Interviewer: The target is the bacterial large ribosomal subunit protein uL30: MAKKSEQKVRVTLKRSLIGRKPQQRRTVKALGLGKIGSSVEHVLNPSIKGMIDAVSHLVKVEEL

The starting antibody Fv, numbered sequentially along each chain, is: VH: QVQLVQSGAEVKKPGASVKVSCKASGYTFDFSKVNWMRQAPGQGLEWMGWIALYADAITYADKFQGRVTFTLDTSISTAYMELSRLRSDDTAVYYCARHDLAPPDAREYWGQGTLVTVSS VL: DVVMTQSPLSLPVTLGQPASISCRSSQSPLKSNVLITYHWYLQKPGQSPQLLIYLNSRRTSGVPDRFSGSGSGTDFTLKISRVEAEDVGVYYCMQSIGPLSTFGQGTKLEIK

Structure prediction before any mutation:
């Protein structure tokens, strides 16, 4: 199986969305994250990478 | 098809500012990041930072923090990079770039470059 | 700041032979809650750079499969299995650590 070309990551919401810019809240929601401590797995692509970068101060990222 | 067209070459004196534009054509400017790079004559690539409308996010490389400003005007699909307090070592070709991940064409598009010459 | 070191800086290669370019980061690999990715660019003479490999090992559209990227931690490699004349130019690695990116110095590939 070609798993190396299909890099996956787990993204965890680590900080509150209270007081954050509306676009940051929208980005967190687009990543599929809800409450603090929730996690979602994604197949990495430049769009997902860009969203993670944009909210890098709010999330934790683990390579799978 | 996507093109990034940059503004023309500029000659500036030390201490001035320059504003380089990067206009996307072929489709609407969307959520993706616009990266800015530069390349001094005969030298390698240097990353300056990026701006994304989605998430209202900007990142500047430390070297340029305080001197560079990125902006977007989505109504005309144009990104801008303004560099202030120019020095002779800011002489370079400045590039904008963005990814297009829409299948079948996963590629990164670069502008043609804008030569900025800083001399007295 | 992260320092990216490419090796070699000059790479003369005979047509049809393999080529390999290494990229090493000064970033410590001990702990990271931050995504680290590598990308490879080719700048052909007189042209804007073009992305060859993104997200460590993925080829962009139109890049032949004789180009491959691999690596882990702080050491990443671009391989060309059989060099062709159109491969001439300067190759740059770029490391992304979260939102931050850093280019290597470049490797000039030329046919000897």
């Amino acid at each position: 199986m070609a798993k190396k070309s299909e890099q996956k990551v787990r993204v965890t919401l680590k900080r509150s969305l209270i007081g954050r810019k509306p676009q940051q809240r929208r980005t967190v929601k687009a990543l599929g994250l809800g409450k603090i401590g929730s996690s979602v797995e994604h197949v990495l692509n430049p769009s997902i990478k860009g969203m993670i970068d944009a909210v890098s101060h709010l999330v934790k990222v683990e390579e799978l | 098809q996507v093109q990034l067209v940059q503004s023309g070459a500029e000659v500036k004196k030390p201490g001035a500012s320059v504003k380089v534009s990067c206009k996307a054509s072929g489709y609407t400017f969307d959520f993706s990041k616009v990266n800015w790079m530069r390349q001094a004559p005969g030298q390698g690539l240097e990353w300056m930072g990026w701006i994304a409308l989605y998430a209202d996010a900007i990142t500047y490389a430390d070297k340029f923090q305080g001197r560079v400003t990125f902006t977007l005007d989505t109504s005309i699909s144009t990104a801008y990079m303004e560099l202030s307090r120019l020095r002779s070592d800011d002489t370079a070709v400045y590039y904008c770039a963005r990814h297009d991940l829409a299948p079948p064409d996963a590629r990164e598009y670069w502008g043609q470059g804008t030569l900025v010459t800083v001399s007295s | 700041d992260v320092v990216m070191t490419q090796s070699p800086l000059s790479l003369p290669v005979t047509l049809g032979q393999p080529a390999s370019i290494s990229c090493r980061s000064s970033q410590s690999p001990l702990k990271s809650n931050v995504l680290i990715t590598y990308h490879w660019y080719l700048q052909k003479p007189g042209q804007s750079p073009q992305l060859l490999i993104y997200l460590n090992s993925r080829r962009t559209s139109g890049v032949p499969d004789r180009f491959s990227g691999s690596g882990s931690g702080t050491d990443f490699t671009l391989k060309i299995s059989r060099v062709e004349a159109e491969d001439v130019g300067v190759y740059y690695c770029m490391q992304s650590i979260g939102p931050l990116s850093t280019f290597g110095q470049g490797t000039k590939l030329e046919i000897k």

Designer: All structures here are models, and every effect on binding is predicted from them rather than measured.

Interviewer: What happens with heavy-chain L101->K and light-chain R58->Y?

Designer: L101 rests on target P46, and R58 hydrogen-bonds to the backbone of target L44. Predicted binding is reduced, so the start remains the baseline. The variant cannot be placed reliably, and either substitution could be responsible.

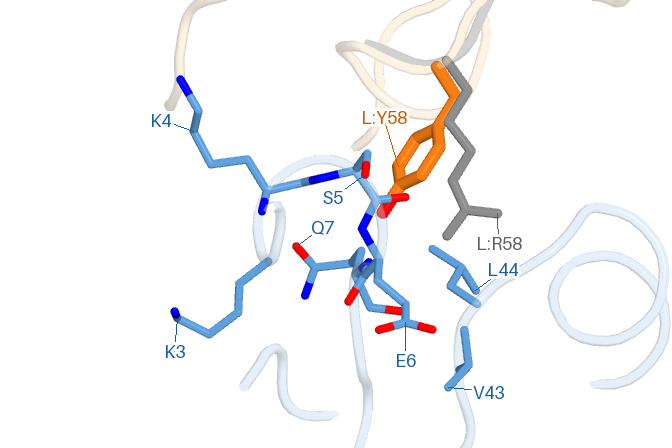
Light-chain R58->Y is overlaid on the earlier pose, with the old side chain gray, the new one orange and target residues, including S5 and L44, blue. In every panel, a dashed line is a polar contact in that particular model; the text follows the consensus of the predictions, so the two can differ.

Interviewer: How about heavy-chain Y54->N with light-chain S57->Q?

Designer: Y54 lies against target T27 and M51, while S57 only grazes target S5. Predicted affinity falls sharply. No dependable pose emerges; losing the aromatic ring is a plausible cause, though the pair leaves that unproven.

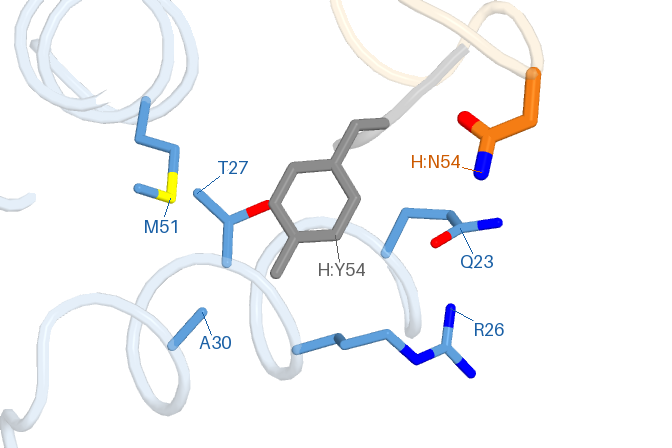
Heavy-chain Y54->N is overlaid on the earlier pose near target T27 and M51.

Interviewer: And heavy-chain K33->R alone?

Designer: K33 forms a salt bridge with target D53, touches target G50 and sits near the like charge of target K49. The substitution is computed to be unfavorable. Its geometry is uncertain, but arginine keeps the charge, so its bulkier tip may fit less well.

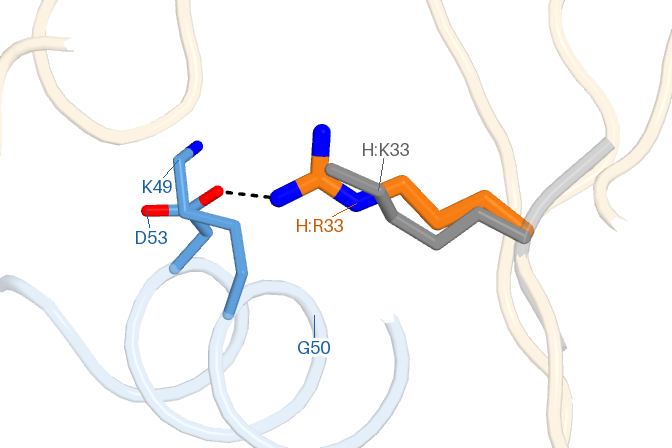
Heavy-chain K33->R is shown with target K49, G50 and D53.

Interviewer: What about heavy-chain A55->S with light-chain L35->E?

Designer: A55 brushes target Q23, Q24, T27 and A54, and L35 nestles among target L44, K49, V61 and E63. Predicted binding is greatly reduced, with no reliable pose. A carboxylate probably suits neither the hydrophobic patch nor nearby target E63, although the serine may also contribute.

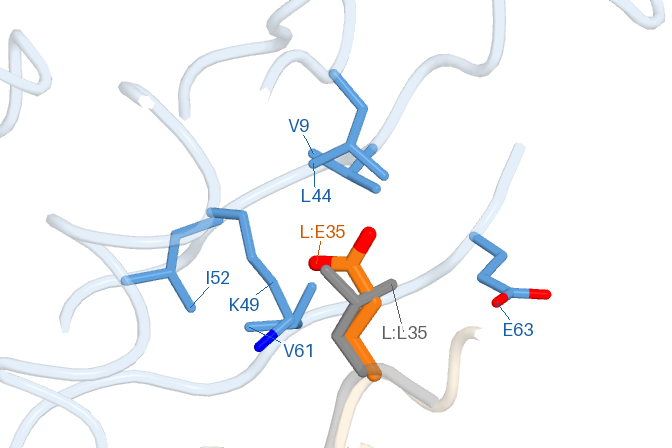
Light-chain L35->E is overlaid on the earlier pose among target L44, K49, V61 and E63.

Interviewer: What does heavy-chain Y54->F do?

Designer: It removes the hydroxyl from the ring touching target T27 and M51. Predicted affinity rises, and this becomes the baseline. The phenylalanine meets target M51 and A54, and heavy-chain D56 gains a backbone hydrogen bond to target K21. Taken with the asparagine variant, this suggests a site that prefers a nonpolar ring.

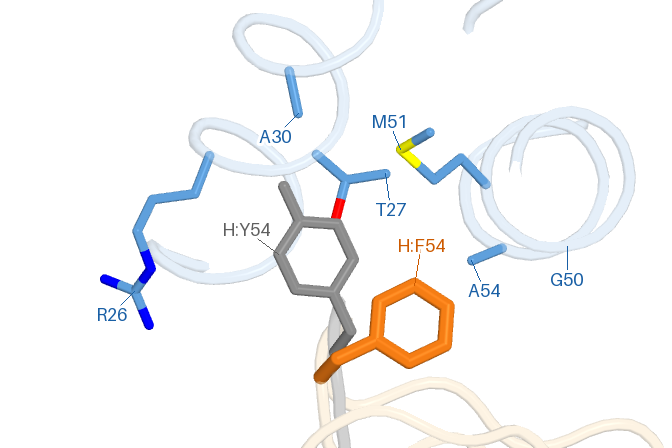
Heavy-chain Y54->F appears beside target T27, M51 and A54.

Interviewer: And next door, heavy-chain A55->T?

Designer: The alanine makes only glancing contact with target Q23, Q24, T27 and A54. The variant underperforms the baseline in silico by a wide margin. It has no trustworthy pose, but I infer that there is too little room against the target helices for a branched side chain.

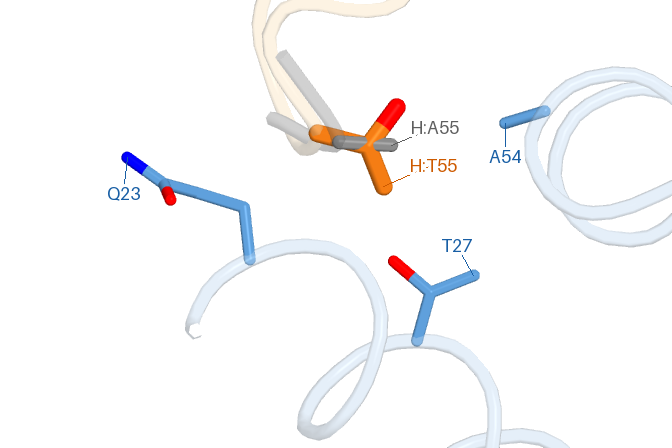
Heavy-chain A55->T is overlaid on the earlier pose near target Q23, T27 and A54.

Interviewer: How does light-chain N33->R fare?

Designer: N33 leans on target K60 and shares a backbone-to-backbone hydrogen bond with target V61. Predicted binding is reduced. Arginine keeps both contacts but brings a positive charge close to target K14 and K60, making repulsion the likely cost.

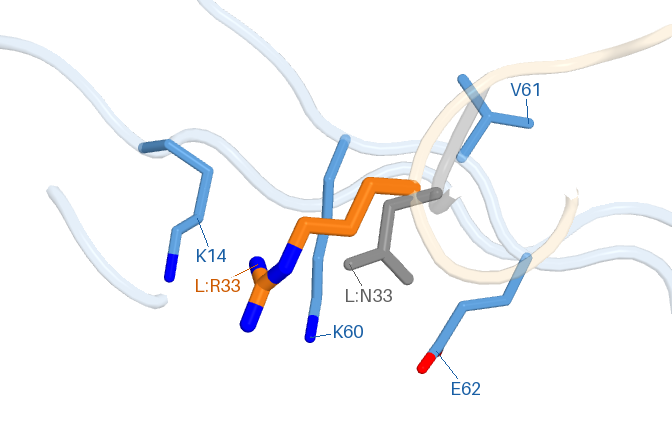
Light-chain N33->R is shown with target K14, K60 and V61.

Interviewer: This round pairs heavy-chain W50->R with heavy-chain A55->Y. What follows?

Designer: W50 lies against target D53, and A55 skims target Q23, Q24, T27 and A54. The pair is computed to be strongly unfavorable, and its placement is unresolved. Crowding at position 55 would agree with the threonine result, but losing the tryptophan could matter too.

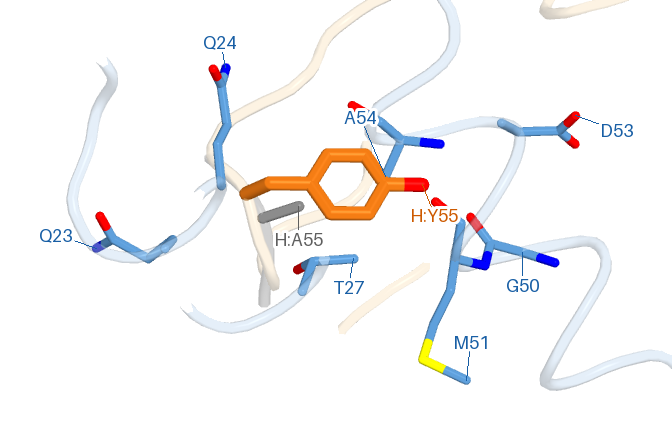
Heavy-chain A55->Y is overlaid on the earlier pose beside target Q23, Q24, T27 and A54.

Interviewer: What about heavy-chain L101->T?

Designer: In the current baseline, L101 just reaches target S47. Predicted binding is essentially unchanged, so leucine stays. Threonine sits more closely against that serine, apparently without net benefit, which suggests some tolerance at this position.

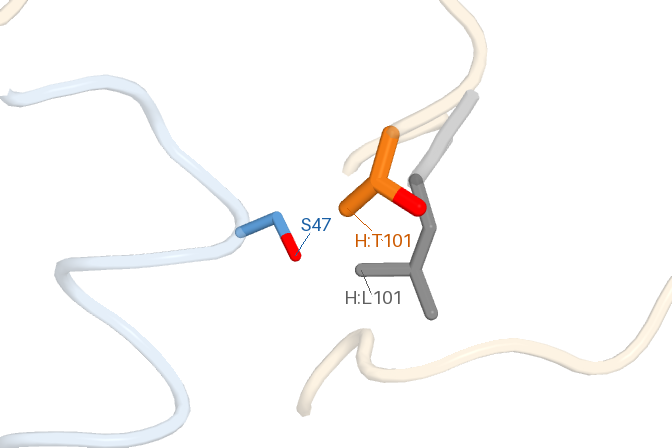
Heavy-chain L101->T appears next to target S47.

Interviewer: And light-chain R58->N?

Designer: R58 still hydrogen-bonds to the backbone of target L44. Predicted binding is improved, and the substitution joins the baseline. Asparagine has no persistent target contact in this model, so contacts do not explain the gain. Removing a positive charge near target K4 might help, though the earlier pair containing tyrosine here removed it too and underperformed in silico.

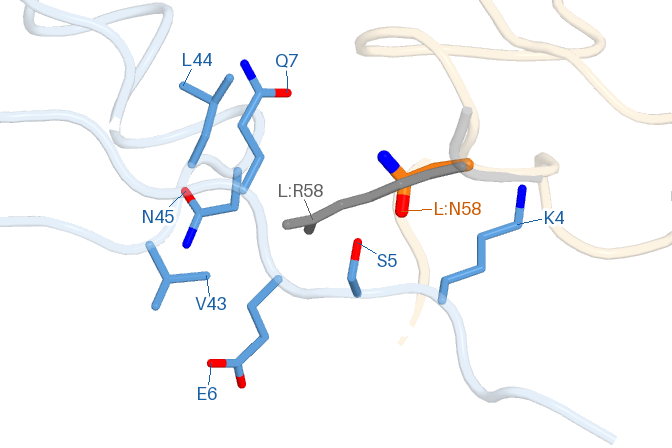
Light-chain R58->N is shown with target K4, S5, Q7 and L44.

Interviewer: What comes of heavy-chain P103->D?

Designer: This CDR-H3 proline has no lasting contact with the target. The variant outperforms the baseline in silico and replaces it. Aspartate makes no lasting contact either, but heavy-chain F31 now meets target M51, heavy-chain L101 meets target G50, and light-chain Y54 hydrogen-bonds to target K4. The effect looks indirect, perhaps because the loop settles differently without proline's constraint.

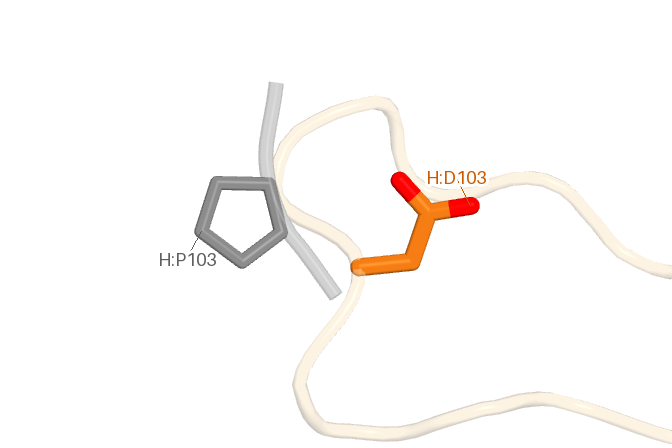
Heavy-chain P103->D is shown with no target residue close enough to draw.

Interviewer: How about light-chain P99->Y?

Designer: That proline rests against target D53 and S56. Predicted affinity falls steeply. Tyrosine touches the same residues, so the contacts offer no explanation. Proline may hold CDR-L3 in a useful shape, since neighboring light-chain G98 hydrogen-bonds through its backbone to target K49.

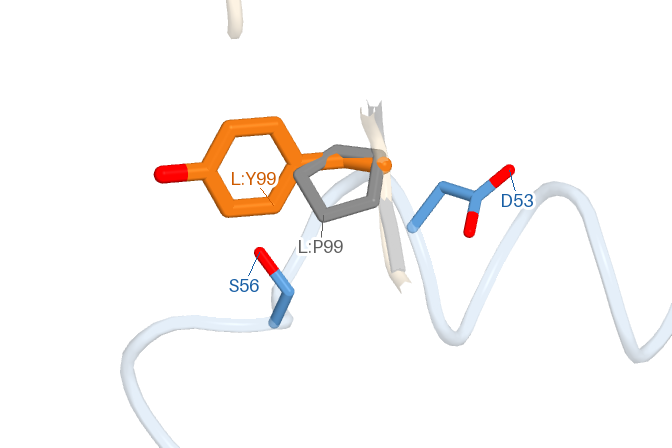
Light-chain P99->Y appears beside target D53 and S56.

Interviewer: What happens with heavy-chain F31->D and heavy-chain H99->R together?

Designer: F31 contacts target M51, and H99 contacts target P46. The combination is computed to be unfavorable. Arginine still reaches P46, but aspartate loses M51, and heavy-chain L101 leaves target G50. Heavy-chain W50 and F54 pick up target A54 and G50, respectively. Lost hydrophobic contact with the methionine may outweigh those additions, but neither substitution is tested alone.

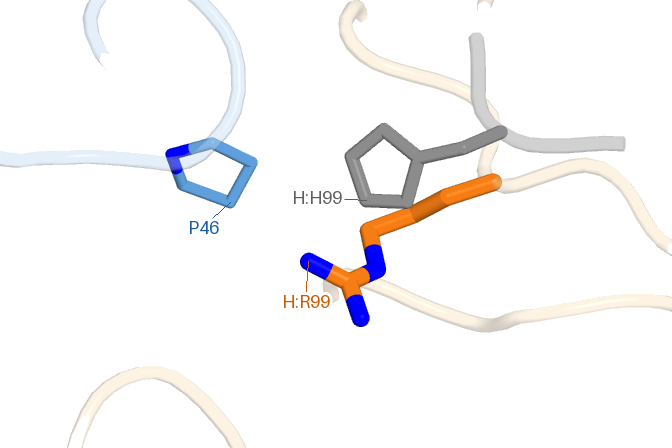
Heavy-chain H99->R is shown against target P46.

Interviewer: And heavy-chain H99->Q with light-chain I36->T?

Designer: H99 sits on target P46, while I36 scarcely reaches target E63. Predicted affinity rises, and both enter the baseline. Glutamine only grazes P46, but T36 makes a backbone hydrogen bond to E63, and light-chain V34 gains a backbone-to-backbone bond with target V61. Closer pairing of CDR-L1 with the target strand could explain the gain, although the credit cannot be divided.

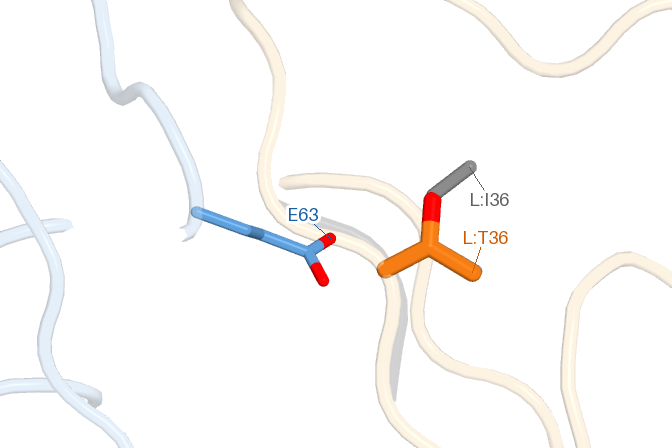
Light-chain I36->T appears next to target E63.

Interviewer: What about heavy-chain L101->Y with light-chain L35->Y?

Designer: L101 touches target G50, and L35 sits among target L44, K49, V61 and E63. This variant underperforms in silico. Y101 shifts to target S47, while Y35 keeps the leucine's partners, adds target V9 and I52, and hydrogen-bonds to target D53. Among other shifts, light-chain T36 gains a backbone bond to target Q7, but light-chain V34 loses its bond to target V61 and light-chain L55 leaves target K49. The added bulk may disturb the surrounding fit despite the new contacts, and either tyrosine could be the cause.

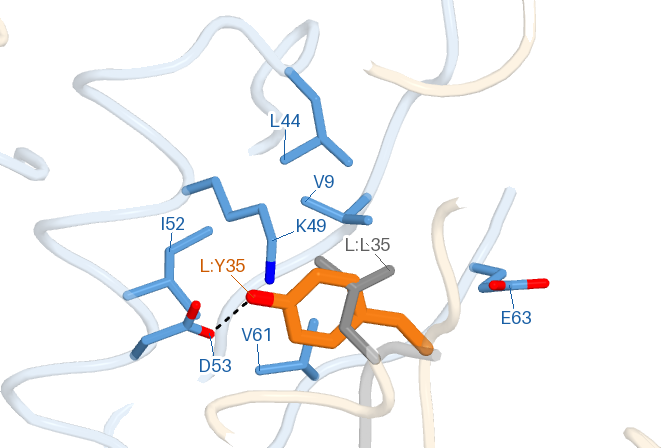
Light-chain L35->Y is shown among target V9, L44, I52, D53 and V61.

Interviewer: How does light-chain Y54->R turn out?

Designer: This framework tyrosine hydrogen-bonds to target K4 and lies against target P46. Predicted binding is reduced. Arginine keeps P46 but loses the K4 bond; light-chain N56 also loses its bond to target Q7, and light-chain P99 its contact with target D53. Heavy-chain L101 gains a backbone bond to target S47 and heavy-chain A106 reaches target P46, apparently without compensating. A positive side chain is probably a poor partner for the target's lysine.

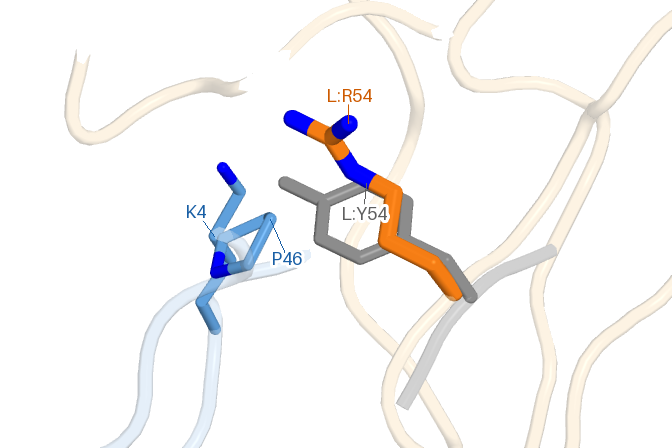
Light-chain Y54->R appears with target K4 and P46.

Interviewer: Which design ranks best overall?

Designer: The one carrying heavy-chain Y54->F, H99->Q and P103->D with light-chain I36->T and R58->N. Its predicted binding is greatly improved over the start, and its interface is modelled with confidence.

Its sequence is: VH: QVQLVQSGAEVKKPGASVKVSCKASGYTFDFSKVNWMRQAPGQGLEWMGWIALFADAITYADKFQGRVTFTLDTSISTAYMELSRLRSDDTAVYYCARQDLADPDAREYWGQGTLVTVSS VL: DVVMTQSPLSLPVTLGQPASISCRSSQSPLKSNVLTTYHWYLQKPGQSPQLLIYLNSNRTSGVPDRFSGSGSGTDFTLKISRVEAEDVGVYYCMQSIGPLSTFGQGTKLEIK

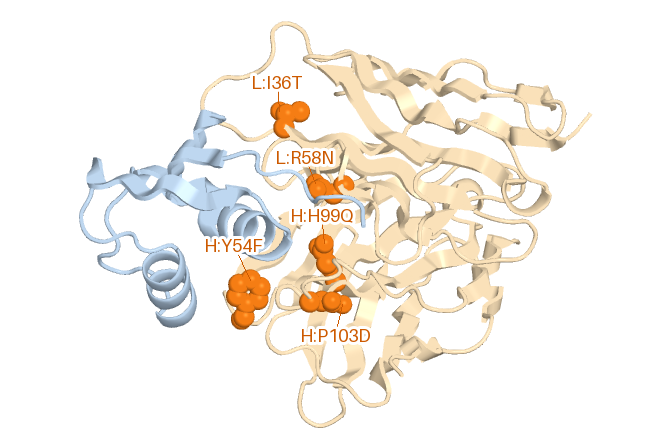
The whole final complex shows the target in pale blue and the binder in pale orange, with side chains that differ from the start as orange spheres.

Interviewer: What does this target want from a binder?

Designer: Along the target helices, the predictions favor nonpolar rings at heavy-chain 31 and 54 against target M51, with a small alanine at heavy-chain 55. Heavy-chain K33 and D56 form salt bridges to target D53 and K21, respectively, while heavy-chain W50 and light-chain P99 also rest on target D53.

At the target strand, they favor leucine at light-chain 35 against target L44 and V61, flanked by backbone hydrogen bonds from light-chain N33, V34 and T36 to target V61 and E63. Neutral polar residues suit the target's N-terminal loop: in the final model, light-chain Y54, N56 and N58 bond to target K4, Q7 and the S5 backbone, respectively. Aspartate is favored over proline at heavy-chain 103 even without direct contact.

The predictions argue against arginine at light-chain 33 or 54 near the target's lysines, arginine in place of heavy-chain K33, extra bulk at heavy-chain 55, and tyrosine in place of light-chain P99. Charge or a large ring at light-chain 35 also looks unfavorable, though that evidence comes only from paired substitutions.